The starting design was a 73-residue helical minibinder, modelled against a response regulator transcription factor from Sphingobacterium, possibly just one domain of it.

Target sequence: MCSKFERILSTSNKKIKTFTPREIEVLQYFSEGYSVAETASKTFLSPHTVVAHRRKMMAKAECQTIGQMLKYAREHNLI

Starting binder sequence: MSLLEFLGISPEENPRLAQIAREQLEATVDFVREGGDVEEAMRVSLEEGPEQMREIFRRIYEYFYRNRERLLQ

Modelled complex:
Amino acid sequence: MCSKFERILSTSNKKIKTFTPREIEVLQYFSEGYSVAETASKTFLSPHTVVAHRRKMMAKAECQTIGQMLKYAREHNLI
Amino acid sequence: MSLLEFLGISPEENPRLAQIAREQLEATVDFVREGGDVEEAMRVSLEEGPEQMREIFRRIYEYFYRNRERLLQ
Repeated sequence: MCSKFERILSTSNKKIKTFTPREIEVLQYFSEGYSVAETASKTFLSPHTVVAHRRKMMAKAECQTIGQMLKYAREHNLI
Repeated sequence: MSLLEFLGISPEENPRLAQIAREQLEATVDFVREGGDVEEAMRVSLEEGPEQMREIFRRIYEYFYRNRERLLQ
């Protein structure tokens, strides 16, 4: 059972954002230099849905560019 | 009727396709909730998406259209 003290410490620290397995799959294609269209073909998704996954991942990582998101993912060993 | 029943997809027999279909519908619903143009999303999906998925995507948009009030509430 978590103590109140442990909860206070946890909320004062920045939590690591997590990506779903599907988000990781899409991110890995981007890290390999694939375009949205190429990623869509690899994942059997529409390009629209690939962009939606990218947008959700960037929001989770609180970043403004794909390059920042890739840096975040590498720093956290997600890719 | 659920999306997968409408599409005739068994999640037990084809879990990957079932996941793809759910992802497509969710992305469409979210896009429209954000004020997006569903006609453009459909055009991109059917014209620029993987050809082998064209009929499935078409039916997902049909399902969205028939169920839009429930899906967008």

The binder's helix 2 ran along the target from R22 and E25 to R55 and K56, forming salt bridges at both ends. Helix 3 met the target's S46, P47 and H48, while helix 4 and the loop before it covered target loop residues F44 and L45.

All structures and outcomes here came from computational prediction, not from experiment. Each step made substitutions in the template, the best design up to that point, and was compared with it.

## Step 1: E48->K

The binder's E48, on helix 3, only grazed the target's P47. Reversing its charge was predicted to be neutral, and the template was kept. Lysine made the same faint contact, suggesting that charge mattered little at this peripheral position.

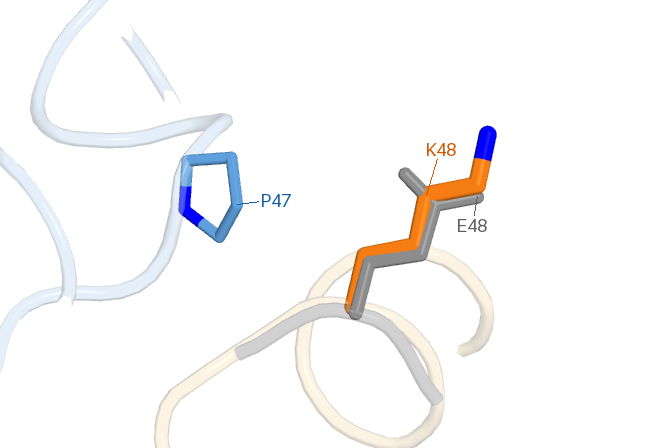
E48->K beside target P47, with the old side chain in gray, the new one in orange and the target in blue. In every panel, a dashed line is a polar contact in that particular model; the text goes by what most predictions agree on, which may be fewer bonds.

## Step 2: A27->W

On binder helix 2, A27 rested against the target's T49. With tryptophan there, predicted affinity decreased sharply. The variant could not be placed on the target reliably. Alanine fits where two backbones come close, and a large indole ring probably had no room.

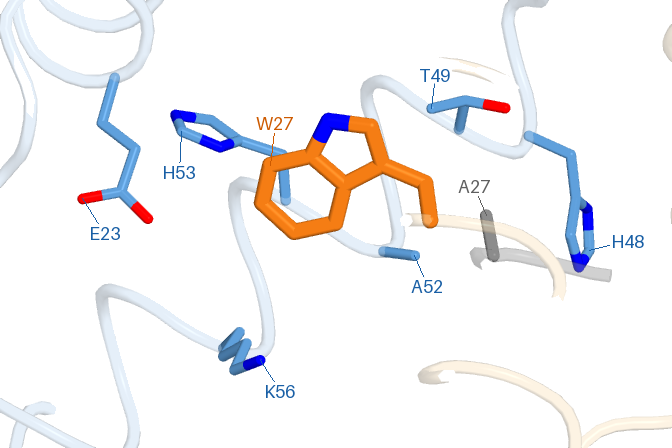
A27->W among target residues including H48, T49, A52 and H53.

## Step 3: E48->D and Q52->Y

The binder's E48 brushed target P47, and its Q52, on helix 4, lay against target F44. The double substitution was a much poorer predicted binder. Aspartate and tyrosine kept those same partners, so the contacts did not explain the loss, and neither substitution was tested alone.

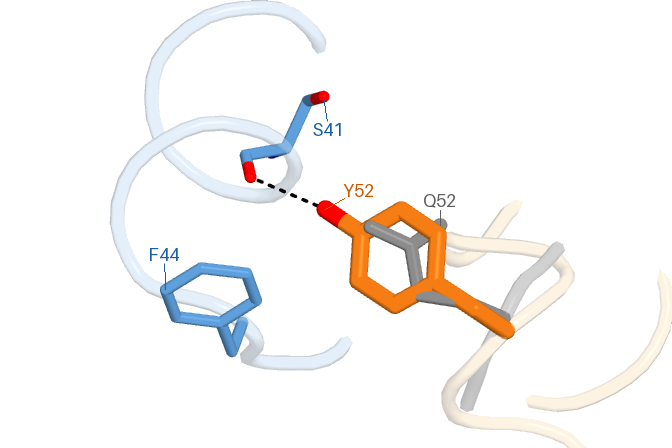
Q52->Y near target S41 and F44.

## Step 4: F31->Y

F31, on binder helix 2, packed against the target's H48. Adding a hydroxyl to its ring left predicted affinity about the same, and phenylalanine stayed. Tyrosine also lay against H48, so the aromatic ring common to both probably supplied the useful contact.

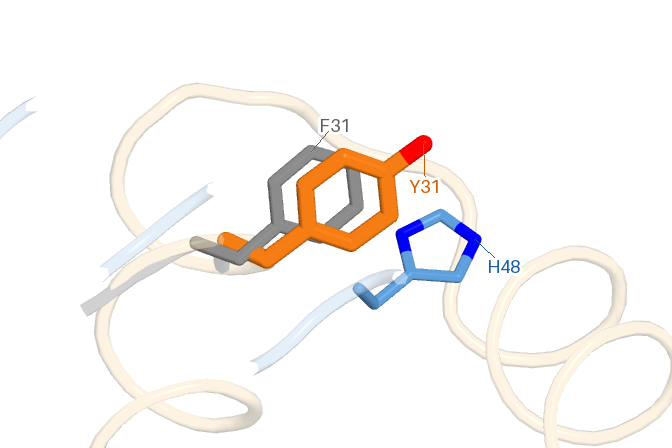
F31->Y next to target H48.

## Step 5: I20->M

I20, on binder helix 2, covered the target's hydrophobic F44 and L45. Methionine in its place was predicted to destabilize the complex. It reached L45 but not F44. Elsewhere, binder R16 lost its salt bridge to target E25, and binder P50 left target L45. Branched isoleucine seemed to fill this patch better than a slender, flexible chain.

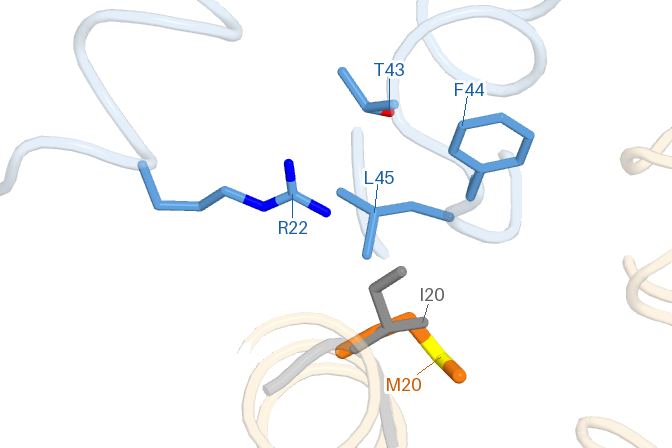
I20->M with target R22, T43, F44 and L45.

## Step 6: E23->K

The binder's E23, on helix 2, formed a salt bridge with target R22, hydrogen-bonded to H53 and packed against both, as well as L45. The switch to lysine was predicted to be strongly deleterious. No dependable bound arrangement emerged. The likely reason was that a positive charge now faced the arginine that the carboxylate had attracted.

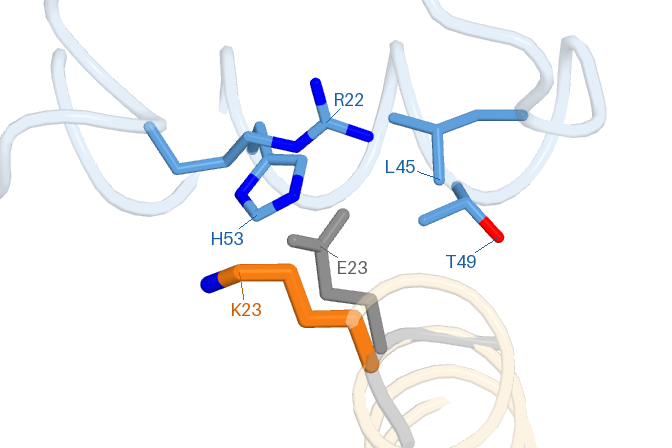
E23->K laid onto the template's pose, near target R22, L45, T49 and H53.

## Step 7: R16->K and I20->M

On binder helix 2, R16 paired with target E25 while sitting near the like charge of target R22, and I20 covered F44 and L45. Predicted affinity decreased. Lysine held no lasting contact and methionine again missed F44, although binder P50 gained the target's A40 and S41. I20->M had been unfavorable alone and could have accounted for the result; lysine did not rescue it.

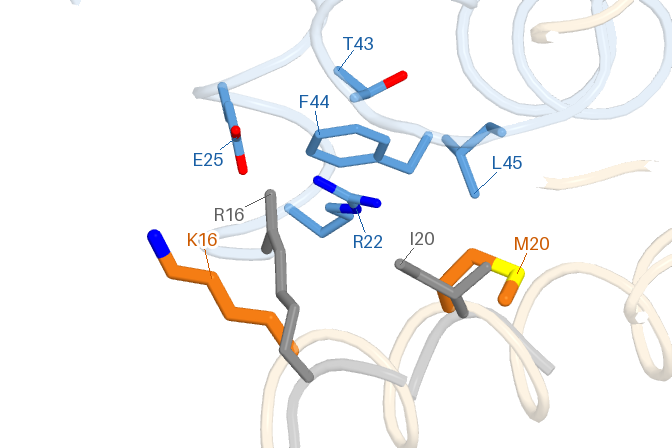
R16->K and I20->M with target R22, E25, T43, F44 and L45.

## Step 8: D30->T

D30, on binder helix 2, made a salt bridge with the target's K56. Threonine proved neutral in the prediction and was not adopted. It had no consistent partner on the target, so the bridge appeared dispensable, perhaps because binder E26 also paired with K56.

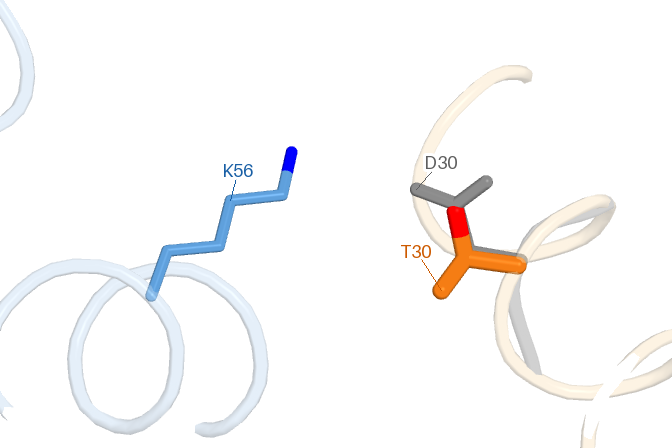
D30->T near target K56.

## Step 9: E48->K and P50->M

The binder's E48 lightly touched target P47, while P50, in the loop before helix 4, sat on target F44 and L45. Together the substitutions were predicted to destabilize the complex severely, and no trustworthy placement was found. Since E48->K alone had been neutral, P50->M was the likelier cause. Proline restricts the backbone, and may have shaped the loop to fit this hydrophobic patch.

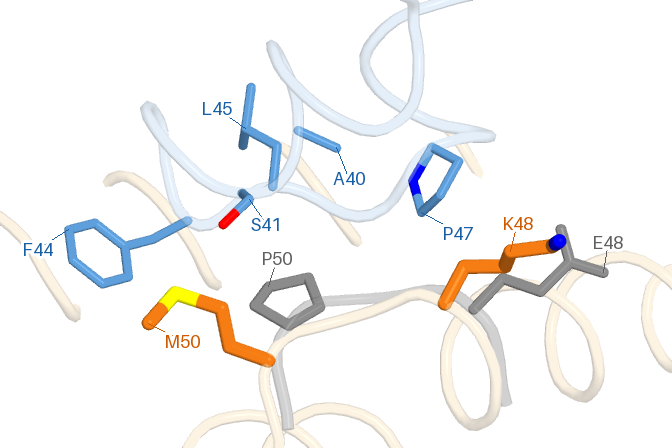
P50->M and E48->K with target A40, S41, F44, L45 and P47.

## Step 10: E23->S and E48->F

Binder E23 engaged the target's R22, L45 and H53, whereas binder E48 lay at the fringe by P47. This variant was a poorer predicted binder. Serine only skimmed R22, L45, T49 and H53, without the salt bridge or hydrogen bond, and phenylalanine hardly reached P47. Losing the glutamate's interactions was a plausible cause, in keeping with step 6, though the two substitutions were not separated.

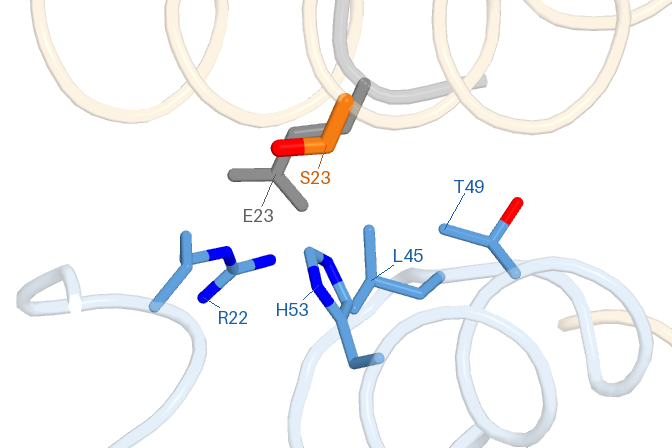
E23->S with target R22, L45, T49 and H53.

## Step 11: Q52->I

Q52, on binder helix 4, leaned on the target's F44. Predicted affinity was essentially unchanged with isoleucine, so glutamine remained. The new side chain also packed on F44, and making this contact more hydrophobic apparently added little.

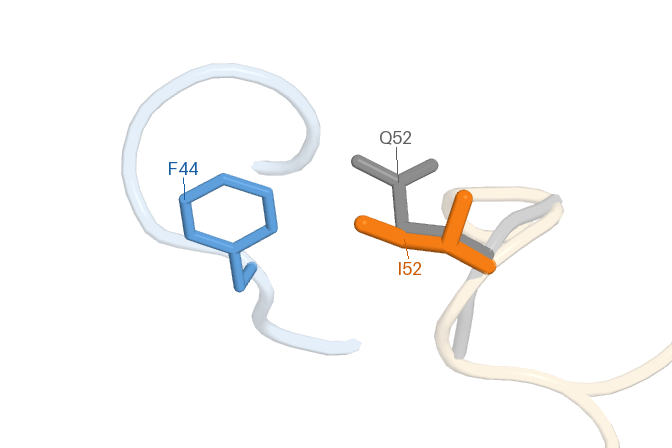
Q52->I beside target F44.

## Step 12: A27->H and V44->R

The binder's A27 touched target T49, and its V44, on helix 3, packed against target P47. The pair was predicted to be highly deleterious. Histidine contacted the target's H48, T49 and A52, but arginine left P47 and only brushed H48. Binder P50 gained target S41, while binder E26 lost its bridge to K56. Crowding at position 27 would fit step 2, but losing valine's packing could also have contributed.

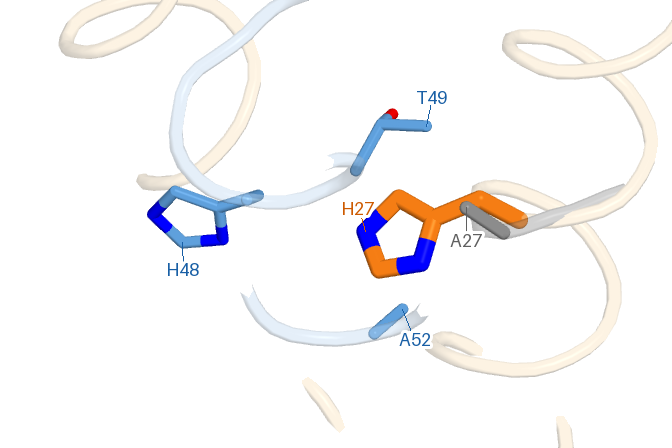
A27->H against target H48, T49 and A52.

## Step 13: R16->Y and E34->W

At opposite ends of binder helix 2, R16 bridged to target E25 beside the positive R22, and E34 bridged to target R55. Predicted affinity increased, and this variant became the template.

Tyrosine hydrogen-bonded to the target's R22 and the backbone of T43, and packed against R22 and F44. Tryptophan lay on the target's A52, R55 and K56, and binder V44 gained target H48. Aromatic rings can pack along arginine and lysine side chains, which may have outweighed the lost salt bridges, and removing R16 probably relieved repulsion from R22. The share owed to each substitution remained unknown.

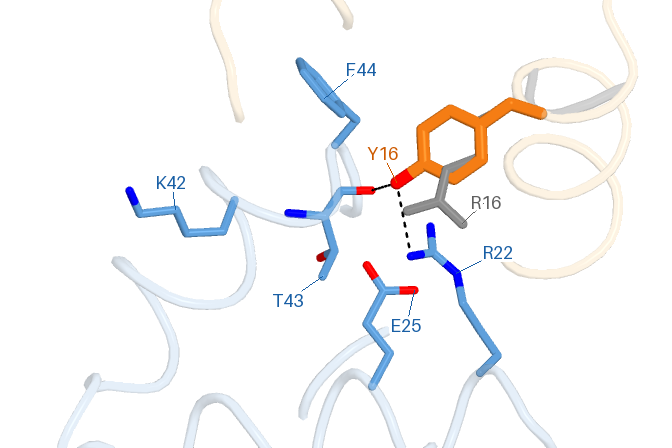
R16->Y with target R22, E25, K42, T43 and F44.

## Step 14: Q24->L

Q24, in the middle of binder helix 2, hydrogen-bonded to the target's S46 and T49. Leucine was predicted to stabilize the complex and joined Y16 and W34 in the template.

It packed against target S46 and H48, and binder P50 gained target A40. Meanwhile binder Y16 left F44, and binder E23 lost its L45 contact and its hydrogen bond to H53. Burying an amide costs its interactions with water, so a well-fitting nonpolar side chain may have been worth more than glutamine's hydrogen bonds.

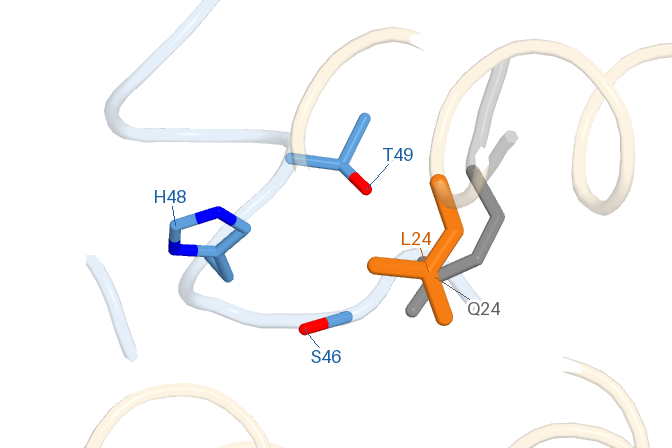
Q24->L with target S46, H48 and T49.

## Step 15: G49->Y

G49, in the binder loop after helix 3, made glancing contact with the target's P47. Tyrosine gave a far poorer predicted binder, whose position on the target was uncertain. Glycine allows backbone angles that other residues resist, so tyrosine may have distorted the turn or simply collided with the target.

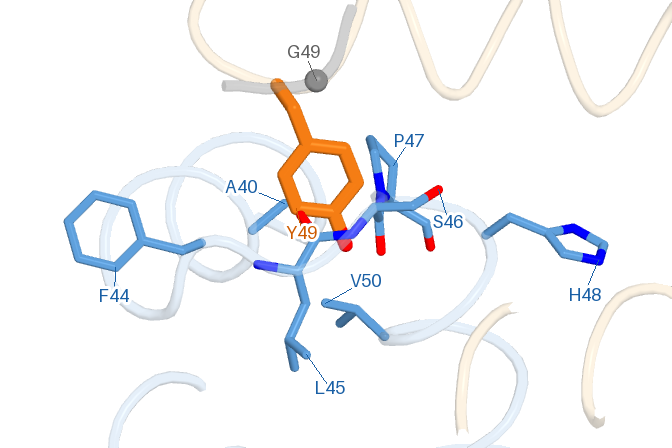
G49->Y laid onto the template's pose, near target residues including F44, L45, S46 and P47.

## Step 16: T28->Q

T28, on binder helix 2, sat just within reach of the target's H48. The substitution was predicted to be deleterious. Glutamine touched H48 no more firmly, but contacts shifted elsewhere. Binder Y16 exchanged its bond to the T43 backbone for packing on F44, and binder E23 regained L45 and its bond to H53. Binder I20 lost L45, and L24 lost S46. The helix may have settled less favorably, though the local contact offered no explanation.

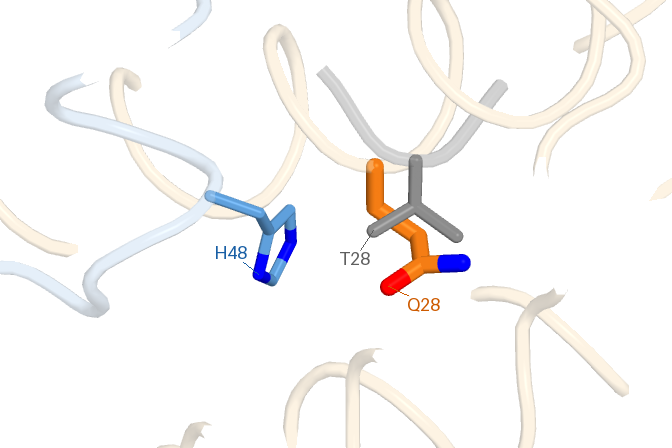
T28->Q beside target H48.

## Step 17: L24->Y and E26->D

On binder helix 2, L24 packed against target S46 and H48, and E26 formed a salt bridge with target K56. Predicted affinity decreased greatly. Tyrosine kept leucine's partners, but the shorter aspartate made no stable contact, and binder S45 lost its hydrogen bond to target S46. Too much bulk at position 24, too little reach at 26, or both could have been responsible.

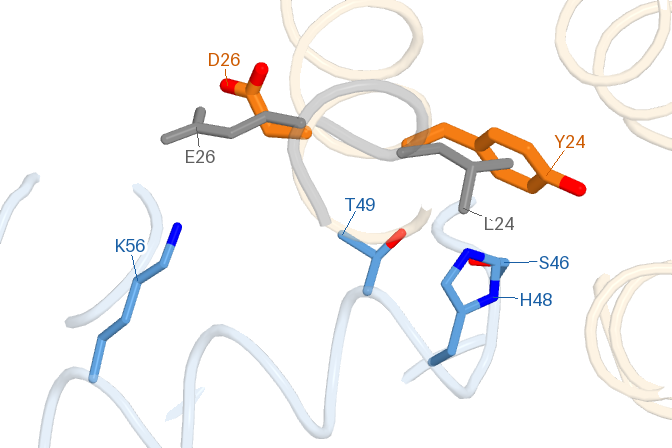
L24->Y and E26->D with target S46, H48, T49 and K56.

## The resulting design

The best design was the template from step 14, carrying R16->Y, Q24->L and E34->W. It was a far better predicted binder than the start, with a confidently modelled interface.

Final binder sequence: MSLLEFLGISPEENPYLAQIARELLEATVDFVRWGGDVEEAMRVSLEEGPEQMREIFRRIYEYFYRNRERLLQ

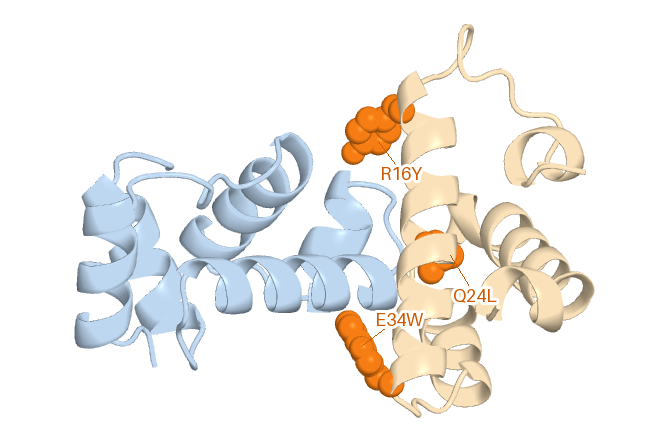
The final complex, with the target in pale blue, the binder in pale orange and the substituted side chains as orange spheres.

## What the predictions favored

The predictions favored close packing over the target's F44 and L45, supplied by binder I20, P50, Q52, M53 and F57. Isoleucine was preferred to methionine at position 20. Along the target's S46 to H48, they preferred leucine to glutamine at binder position 24 and accepted phenylalanine or tyrosine at 31. Binder A41, V44 and S45 completed this surface, though none was varied alone.

Near the target's R22, the predictions favored glutamate at binder position 23. The best design also retained E26 opposite target K56, whereas D30's bridge was expendable. At the ends of helix 2, an aromatic pair was preferred to the original charges: in the final model, binder Y16 hydrogen-bonded to target R22, E25 and the T43 backbone, and W34 lay against R55.

The changes to avoid were bulk in place of binder A27 or G49, a positive charge at 23, glutamine at 28 and, probably, the loss of P50. Lysine at 48 and isoleucine at 52 were tolerated without predicted gain.